# Designing a minibinder against asparaginase from Epsilonproteobacteria

Target sequence: MTIINCGGTFNKRYDPIKGDLIVPKDNYAIKKILDSFHCSFEYELRGVIFKDSLYMDDYDRGVLLKEIKNSKNRKILVVHGTDTIDKSASFVAKFCKDKSIVFTGSMVPFSIDKIEATANFTLALSKLLLDPKNGIFIAMHSLVLPFDKIYKDKKRGIFVKSKM

Starting binder sequence: MSLFEFFDTLNPKDKEKFKDMFEELFRALYHYAPLGEKIKNGTASEFERLFYRAAKKKIYETGDEIMKFMFRNLKRN

Nothing here is measured in a lab: structures and outcomes alike are computed predictions.

## Helices 2 and 3 of the binder

Problem: The binder's F51 lies against the target's Y59, G62, V63 and K66, and its A54 against D58 and Y59. What do the mutations F51V and A54N do?

Solution: The modelled interface deteriorates sharply, and no reliable binding pose emerges. Valine probably covers too little of the target helix, while asparagine may crowd the spot that alanine fits.

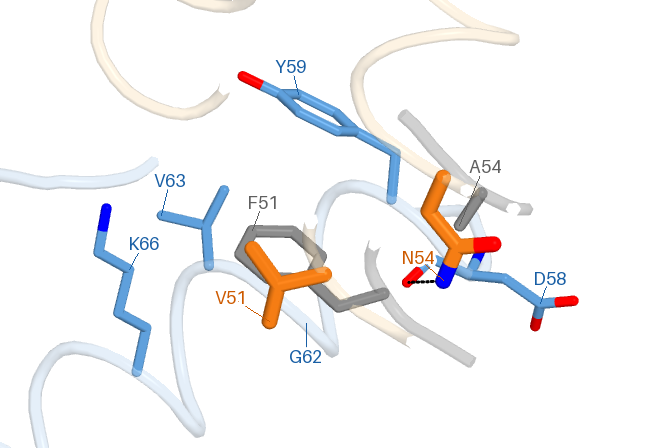
F51V and A54N near the target's Y59, G62 and V63, with old side chains gray, new ones orange and target residues blue. These views use one predicted model apiece and draw its polar contacts as dashes; the text goes by what most predictions agree on, which may be fewer bonds.

Problem: The binder's D20 forms a salt bridge with the target's K25, E46 rests on the target's F95, and E48 has no lasting contact. How does a design with D20Y, E46R and E48N fare?

Solution: It ranks worse than the start. Y20 only grazes K25, R46 still rests on F95, and N48 finds no partner. The lost salt bridge is a plausible cause, though all three mutations remove negative charge.

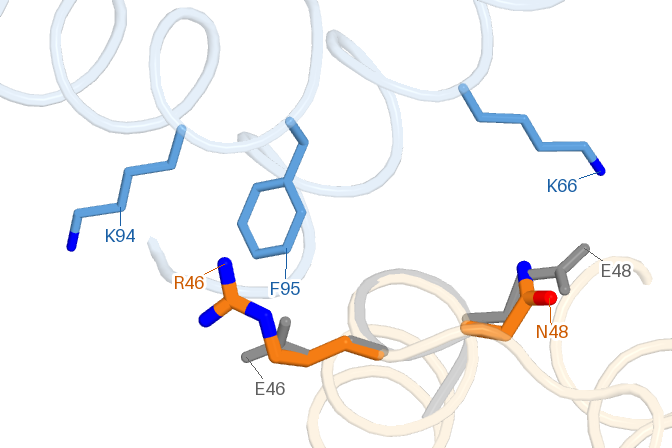
E46R and E48N with the target's K66, K94 and F95.

Problem: The binder's A28 touches the target's Y59 and hydrogen-bonds to it through its backbone, while E46 and L50 lean on the target's F95. What follows from A28D, E46D and L50F?

Solution: The design is predicted to bind far worse, with no dependable pose. Burying aspartate against Y59 would be costly because its charge prefers water, but the other mutations may contribute.

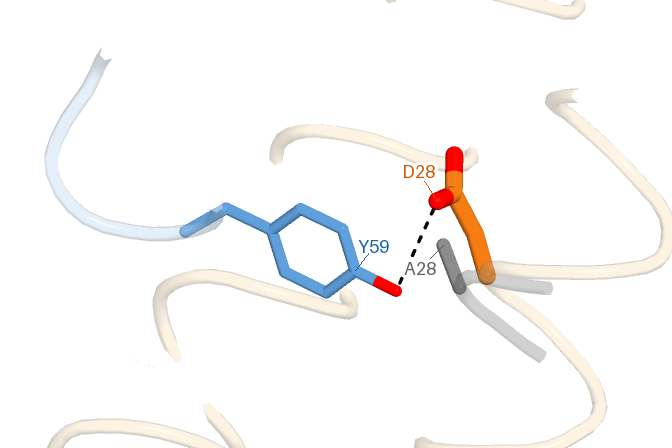
A28D beside the target's Y59.

Problem: The binder's F22 has no regular target contact, and R27 hydrogen-bonds to the backbone of the target's V48. The binder's K58 pairs with the target's D57 and touches Y59, but sits near the positive K51. What happens with F22M, R27W and K58H?

Solution: The modelled interface improves, and all three mutations carry forward in the best design so far. H58 hydrogen-bonds to D57 and lies against D57 and Y59, W27 makes a backbone hydrogen bond to Y59, and M22 stays out of contact. The binder's D20 also gains a salt bridge to the target's K18, and its H31 reaches V63. Mostly neutral histidine may ease the repulsion from K51, although no mutation can be credited alone.

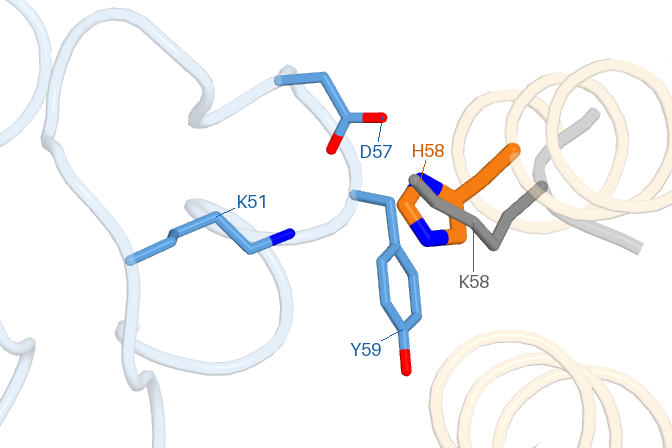
K58H among the target's K51, D57 and Y59.

## The edges of the interface

Problem: The binder's K13 brushes the target's I17 and K18, E46 rests on F95, and E61 sits near the target's similarly charged D57. What is the effect of K13N, E46K and E61D?

Solution: Predicted affinity is lower than for the best design so far. N13 remains a glancing contact, K46 hardly reaches F95, and D61 withdraws from D57. The binder's D20 loses its bridge to K18. These losses seem to outweigh any relief from repulsion.

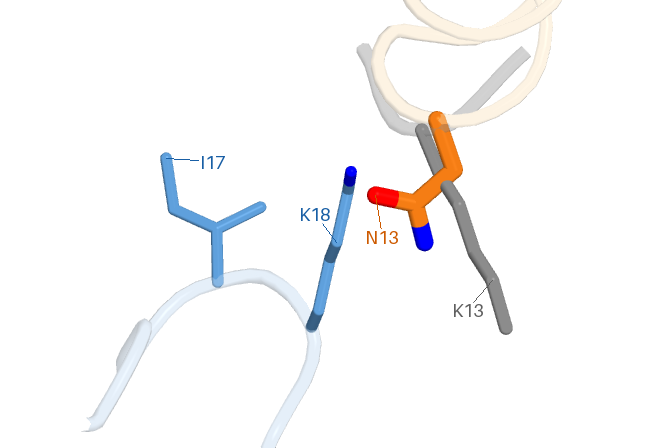
K13N near the target's I17 and K18.

## The surface from Y59 to F95 on the target

Problem: The binder's E23 pairs with the target's K25, F51 covers the helix from Y59 to K66, and A55 touches Y59. Where do E23S, F51S and A55V lead?

Solution: This design ranks far worse and cannot be placed on the target with confidence. Serine at 51 gives up a broad nonpolar surface, which is a likely cause. Losing E23's charge and enlarging A55 could add to the cost.

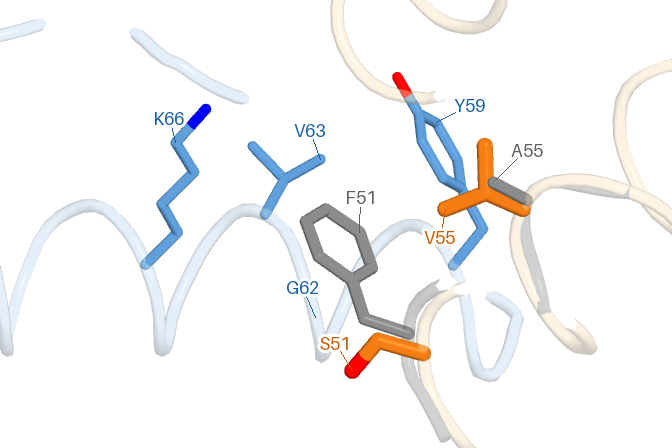
F51S and A55V overlaid on the earlier pose, with the target's Y59, G62, V63 and K66.

Problem: The binder's A28 sits against the target's Y59, and L50 now contacts the target's F91. What comes of A28L and L50R?

Solution: Predicted affinity is much lower, and no convincing complex forms. Leucine may be too large for the space beside Y59, and arginine brings a charge to an aromatic patch. Either could be enough.

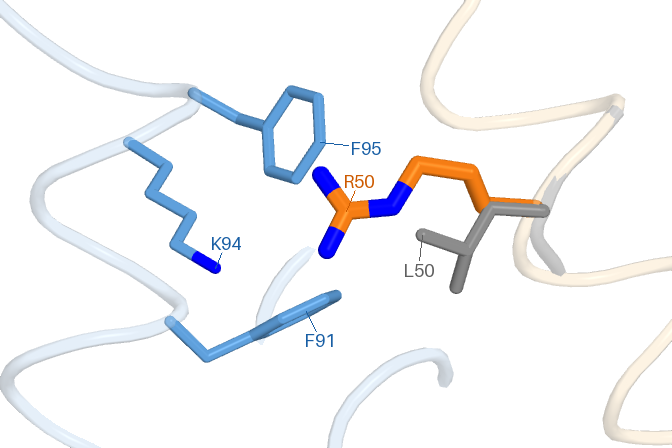
L50R overlaid on the earlier pose, with the target's F91, K94 and F95.

Problem: The binder's F47 nestles among the target's G62, L65, K66, K69, F91 and F95, with the binder's E46 alongside on F95. How do E46L and F47H affect the interface?

Solution: The design is predicted to bind more weakly. L46 still touches F95, but H47 keeps only L65, K69 and F95, and the binder's H58 no longer lies against D57. The smaller, more polar ring probably fills this greasy hollow less well.

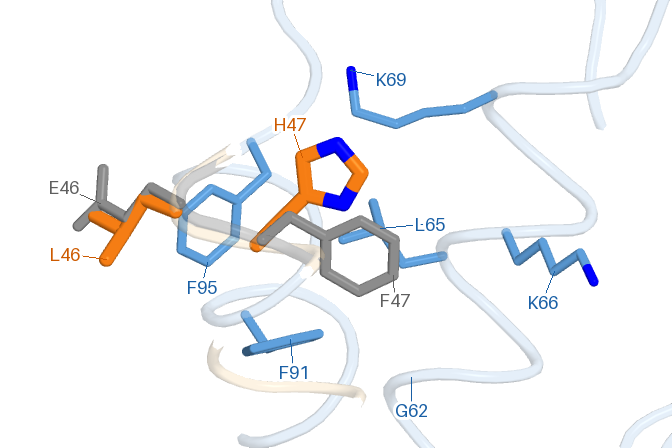
F47H and E46L with the target's G62, L65, F91 and F95.

Problem: The binder's A28 and A54 both touch the target's Y59, A54 also meets D58, and E61 lies near D57. What do A28I, A54D and E61K produce?

Solution: The design ranks far worse, leaving the pose uncertain. Lysine could in principle attract D57, but aspartate at 54 would face the target's negative D58, and isoleucine adds bulk beside Y59. Repulsion and crowding are both plausible.

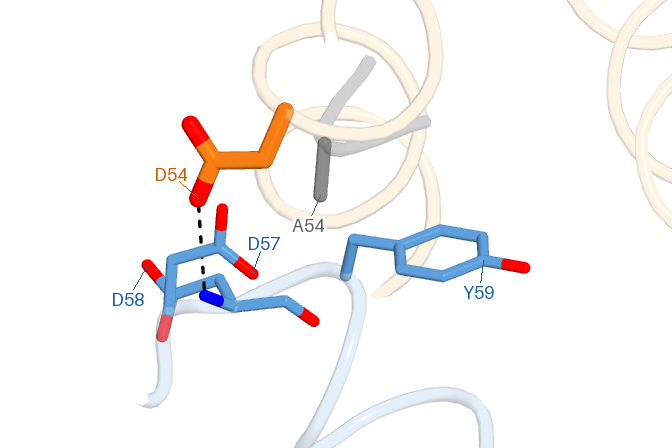
A54D near the target's D57, D58 and Y59.

Problem: The binder's D20 bridges to the target's K18 and K25, while A28 and F51 both contact Y59. How does the design respond to D20K, A28L and F51L?

Solution: It is predicted to bind far more weakly, with no trustworthy pose. Lysine at 20 would repel its former partners, and leucine at 51 lacks a flat ring. Every design that enlarges A28 has lost its pose, which suggests tight space, though other mutations always accompany it.

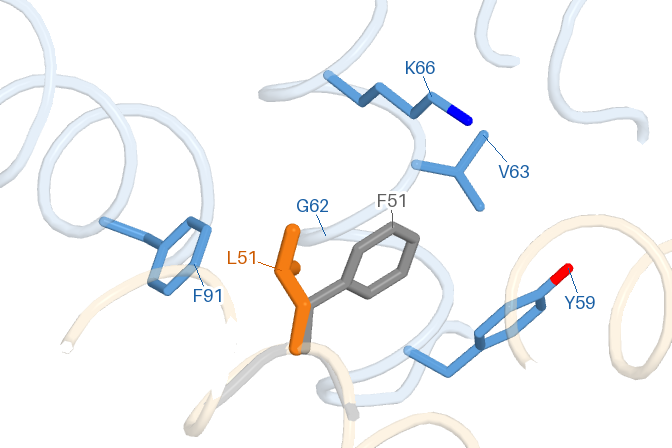
F51L overlaid on the earlier pose, with the target's Y59, G62, V63 and K66.

Problem: The binder's F51 spans the target's Y59, G62, V63 and K66, A54 touches D58 and Y59, and H58 hydrogen-bonds to D57. What results from F51W, A54V and H58Y?

Solution: The modelled interface deteriorates greatly, and the binder finds no credible placement. Three side chains grow around Y59 at once, so crowding is possible, but this design cannot show which is responsible.

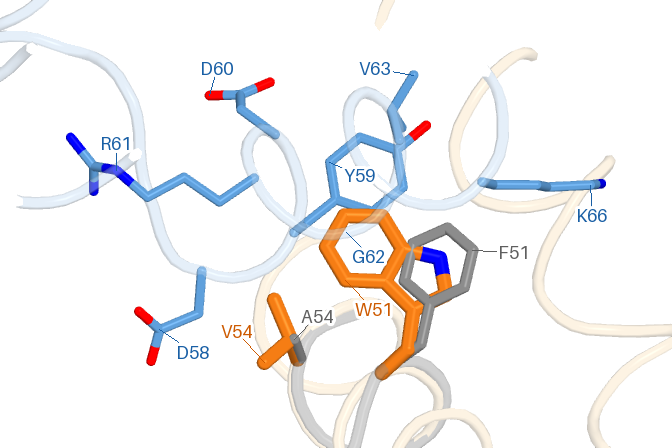
F51W and A54V overlaid on the earlier pose, with the target's D58, Y59, G62 and V63.

Problem: The binder's F51 lies along the same stretch of target helix, and its G63 has no consistent target contact. What about F51W with G63E?

Solution: The design is predicted to bind more tightly and becomes the best design so far, carrying both mutations forward. W51 keeps phenylalanine's contacts and adds a hydrogen bond to the backbone of Y59, something its ring NH makes possible. The binder's H31 lets go of V63, and its F47 of K69.

Tryptophan is the likelier source of the gain, though E63, which stays clear of the target, might steady the binder's helix. The previous design's drop therefore probably involves A54V or H58Y.

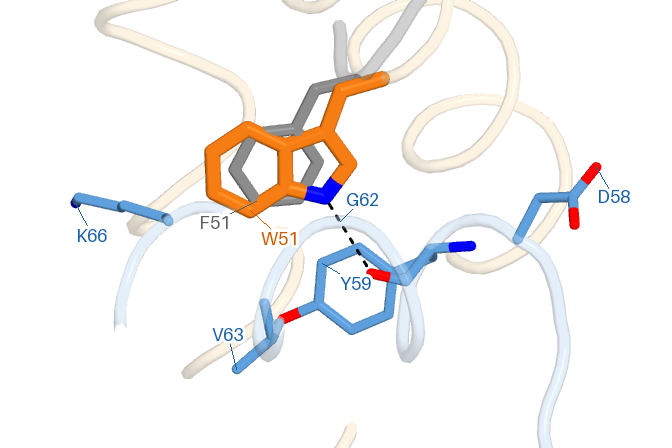
F51W against the target's Y59, G62, V63 and K66.

Problem: The binder's W51 now both covers the target helix and hydrogen-bonds to it, and E61 remains near the target's D57. What do W51Y and E61D change?

Solution: Predicted affinity is lower. Y51 retains Y59, G62 and V63 but loses K66 and the hydrogen bond, while D61 has no stable contact. Tyrosine seems unable to match tryptophan's reach and geometry. E61D appears in both this and an earlier lower-ranking design, so it may share the blame.

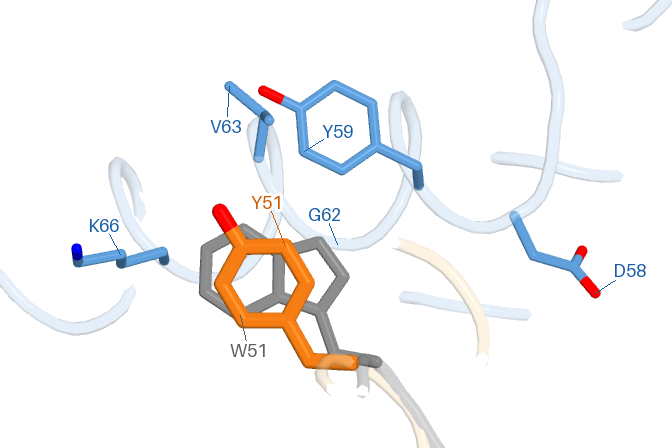
W51Y with the target's Y59, G62, V63 and K66.

## The contacts flanking the target's Y59

Problem: The binder's K13 skims the target's I17 and K18, and H58 hydrogen-bonds to D57 while resting on D57 and Y59. How do K13A and H58Y compare?

Solution: The design ranks far worse. A13 loses contact, and Y58 still lies against D57 and Y59 but hydrogen-bonds to the target's K51 instead. The binder's E24 loses its salt bridge to K51 and moves away from D60, while E46 gains a bridge to the target's K94. Tyrosine may disrupt the polar network around K51, though these shifts only partly explain so large a drop.

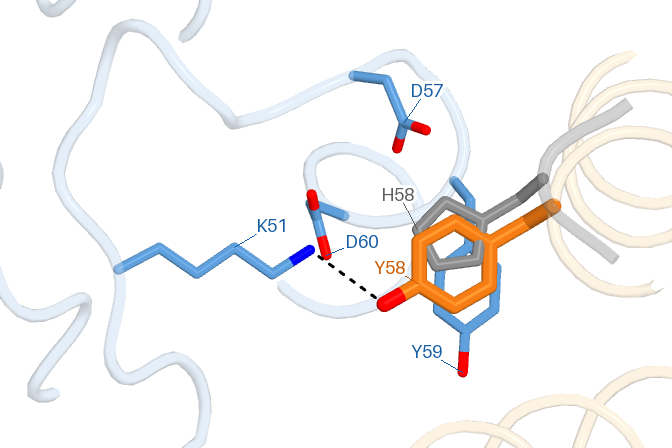
H58Y among the target's K51, D57, Y59 and D60.

Problem: The binder's F47 sits among the target's G62, L65, F91 and F95, and A54 against D58 and Y59. What happens with F47S and A54I?

Solution: Predicted affinity is far lower, and the binder adopts a different pose. S47 has no lasting contact, and I54 lands on the target's V108, I112 and D113. Removing an aromatic anchor while adding bulk at a snug position probably undoes the original fit.

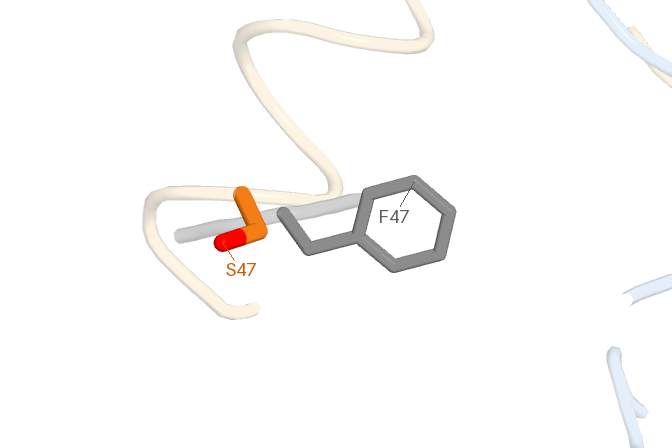
F47S with the two designs superimposed and no target residue near enough to draw.

Problem: The binder's H31 and A55 both touch the target's Y59, and H31 also hydrogen-bonds to it. What is the outcome of H31E and A55L?

Solution: The modelled interface deteriorates severely. E31 leaves Y59 for a salt bridge with the target's K66, L55 stays on Y59, and the binder's E46 pairs with K94. However, the binder's D20, E23 and E24 lose their bridges to K18, K25 and K51, respectively. Disturbing the fit around Y59 may shift helix 2, at a cost the new charge pairs do not repay.

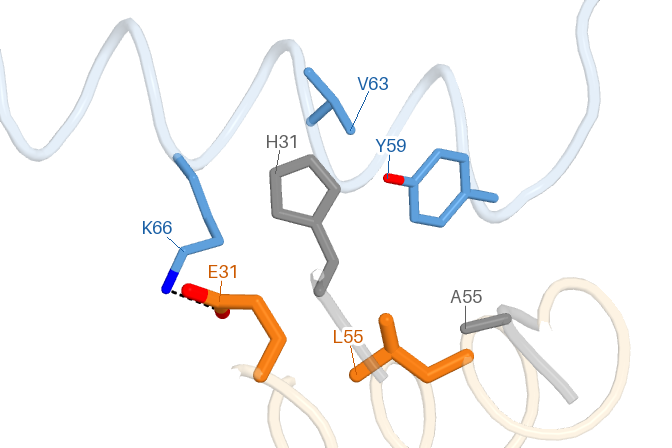
H31E and A55L with the target's Y59, V63 and K66.

Problem: The binder's E24 pairs with the target's K51 but lies near the negative D60, and L50 touches the target's F91 and F95. How do E24R and L50I fare?

Solution: This design is predicted to bind worse. R24 scarcely meets K51, I50 keeps only F95, and the binder's D20 loses its bridge to K18. Both the charge reversal and isoleucine's different branching plausibly cost useful contacts.

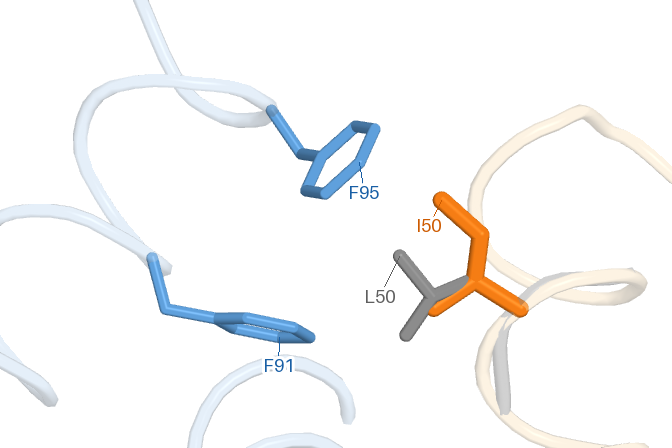
L50I beside the target's F91 and F95.

## The whole interface

The best design overall carries F22M, R27W, F51W, K58H and G63E. It ranks better than the start, and its interface is predicted with confidence.

Final binder sequence: MSLFEFFDTLNPKDKEKFKDMMEELFWALYHYAPLGEKIKNGTASEFERLWYRAAKKHIYETEDEIMKFMFRNLKRN

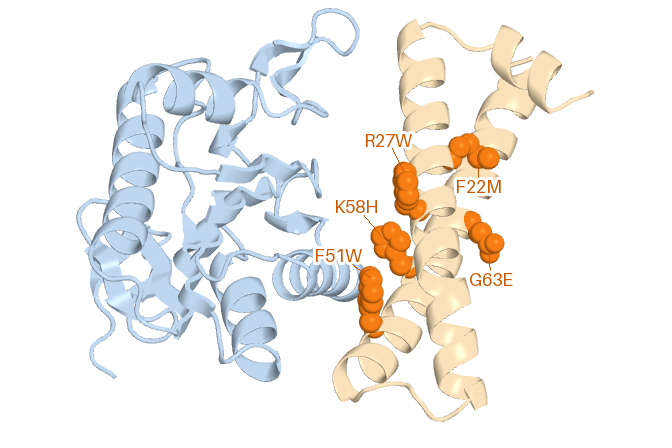
The final complex, with the target pale blue, the binder pale orange and side chains that differ from the start as orange spheres.

The predictions favor a binder that wraps the target's Y59. At binder position 51 they prefer tryptophan, which covers the helix and hydrogen-bonds to its backbone. Small alanines at 28, 54 and 55 fit close to Y59, with histidines at 31 and 58 supplying hydrogen bonds to Y59 and D57. The binder's W27 contributes a backbone hydrogen bond.

The nonpolar patch around the target's L65, F91 and F95 suits phenylalanine at binder position 47 and leucine at 50. At the rim, the acidic D20, E23 and E24 complement the target's K18, K25 and K51.

Since mutations always come in groups, these preferences are inferences. The predictions argue against enlarging the three alanines, shrinking the aromatic anchors, replacing either histidine with the residues tried, or giving up the acidic rim, even when new salt bridges appear elsewhere.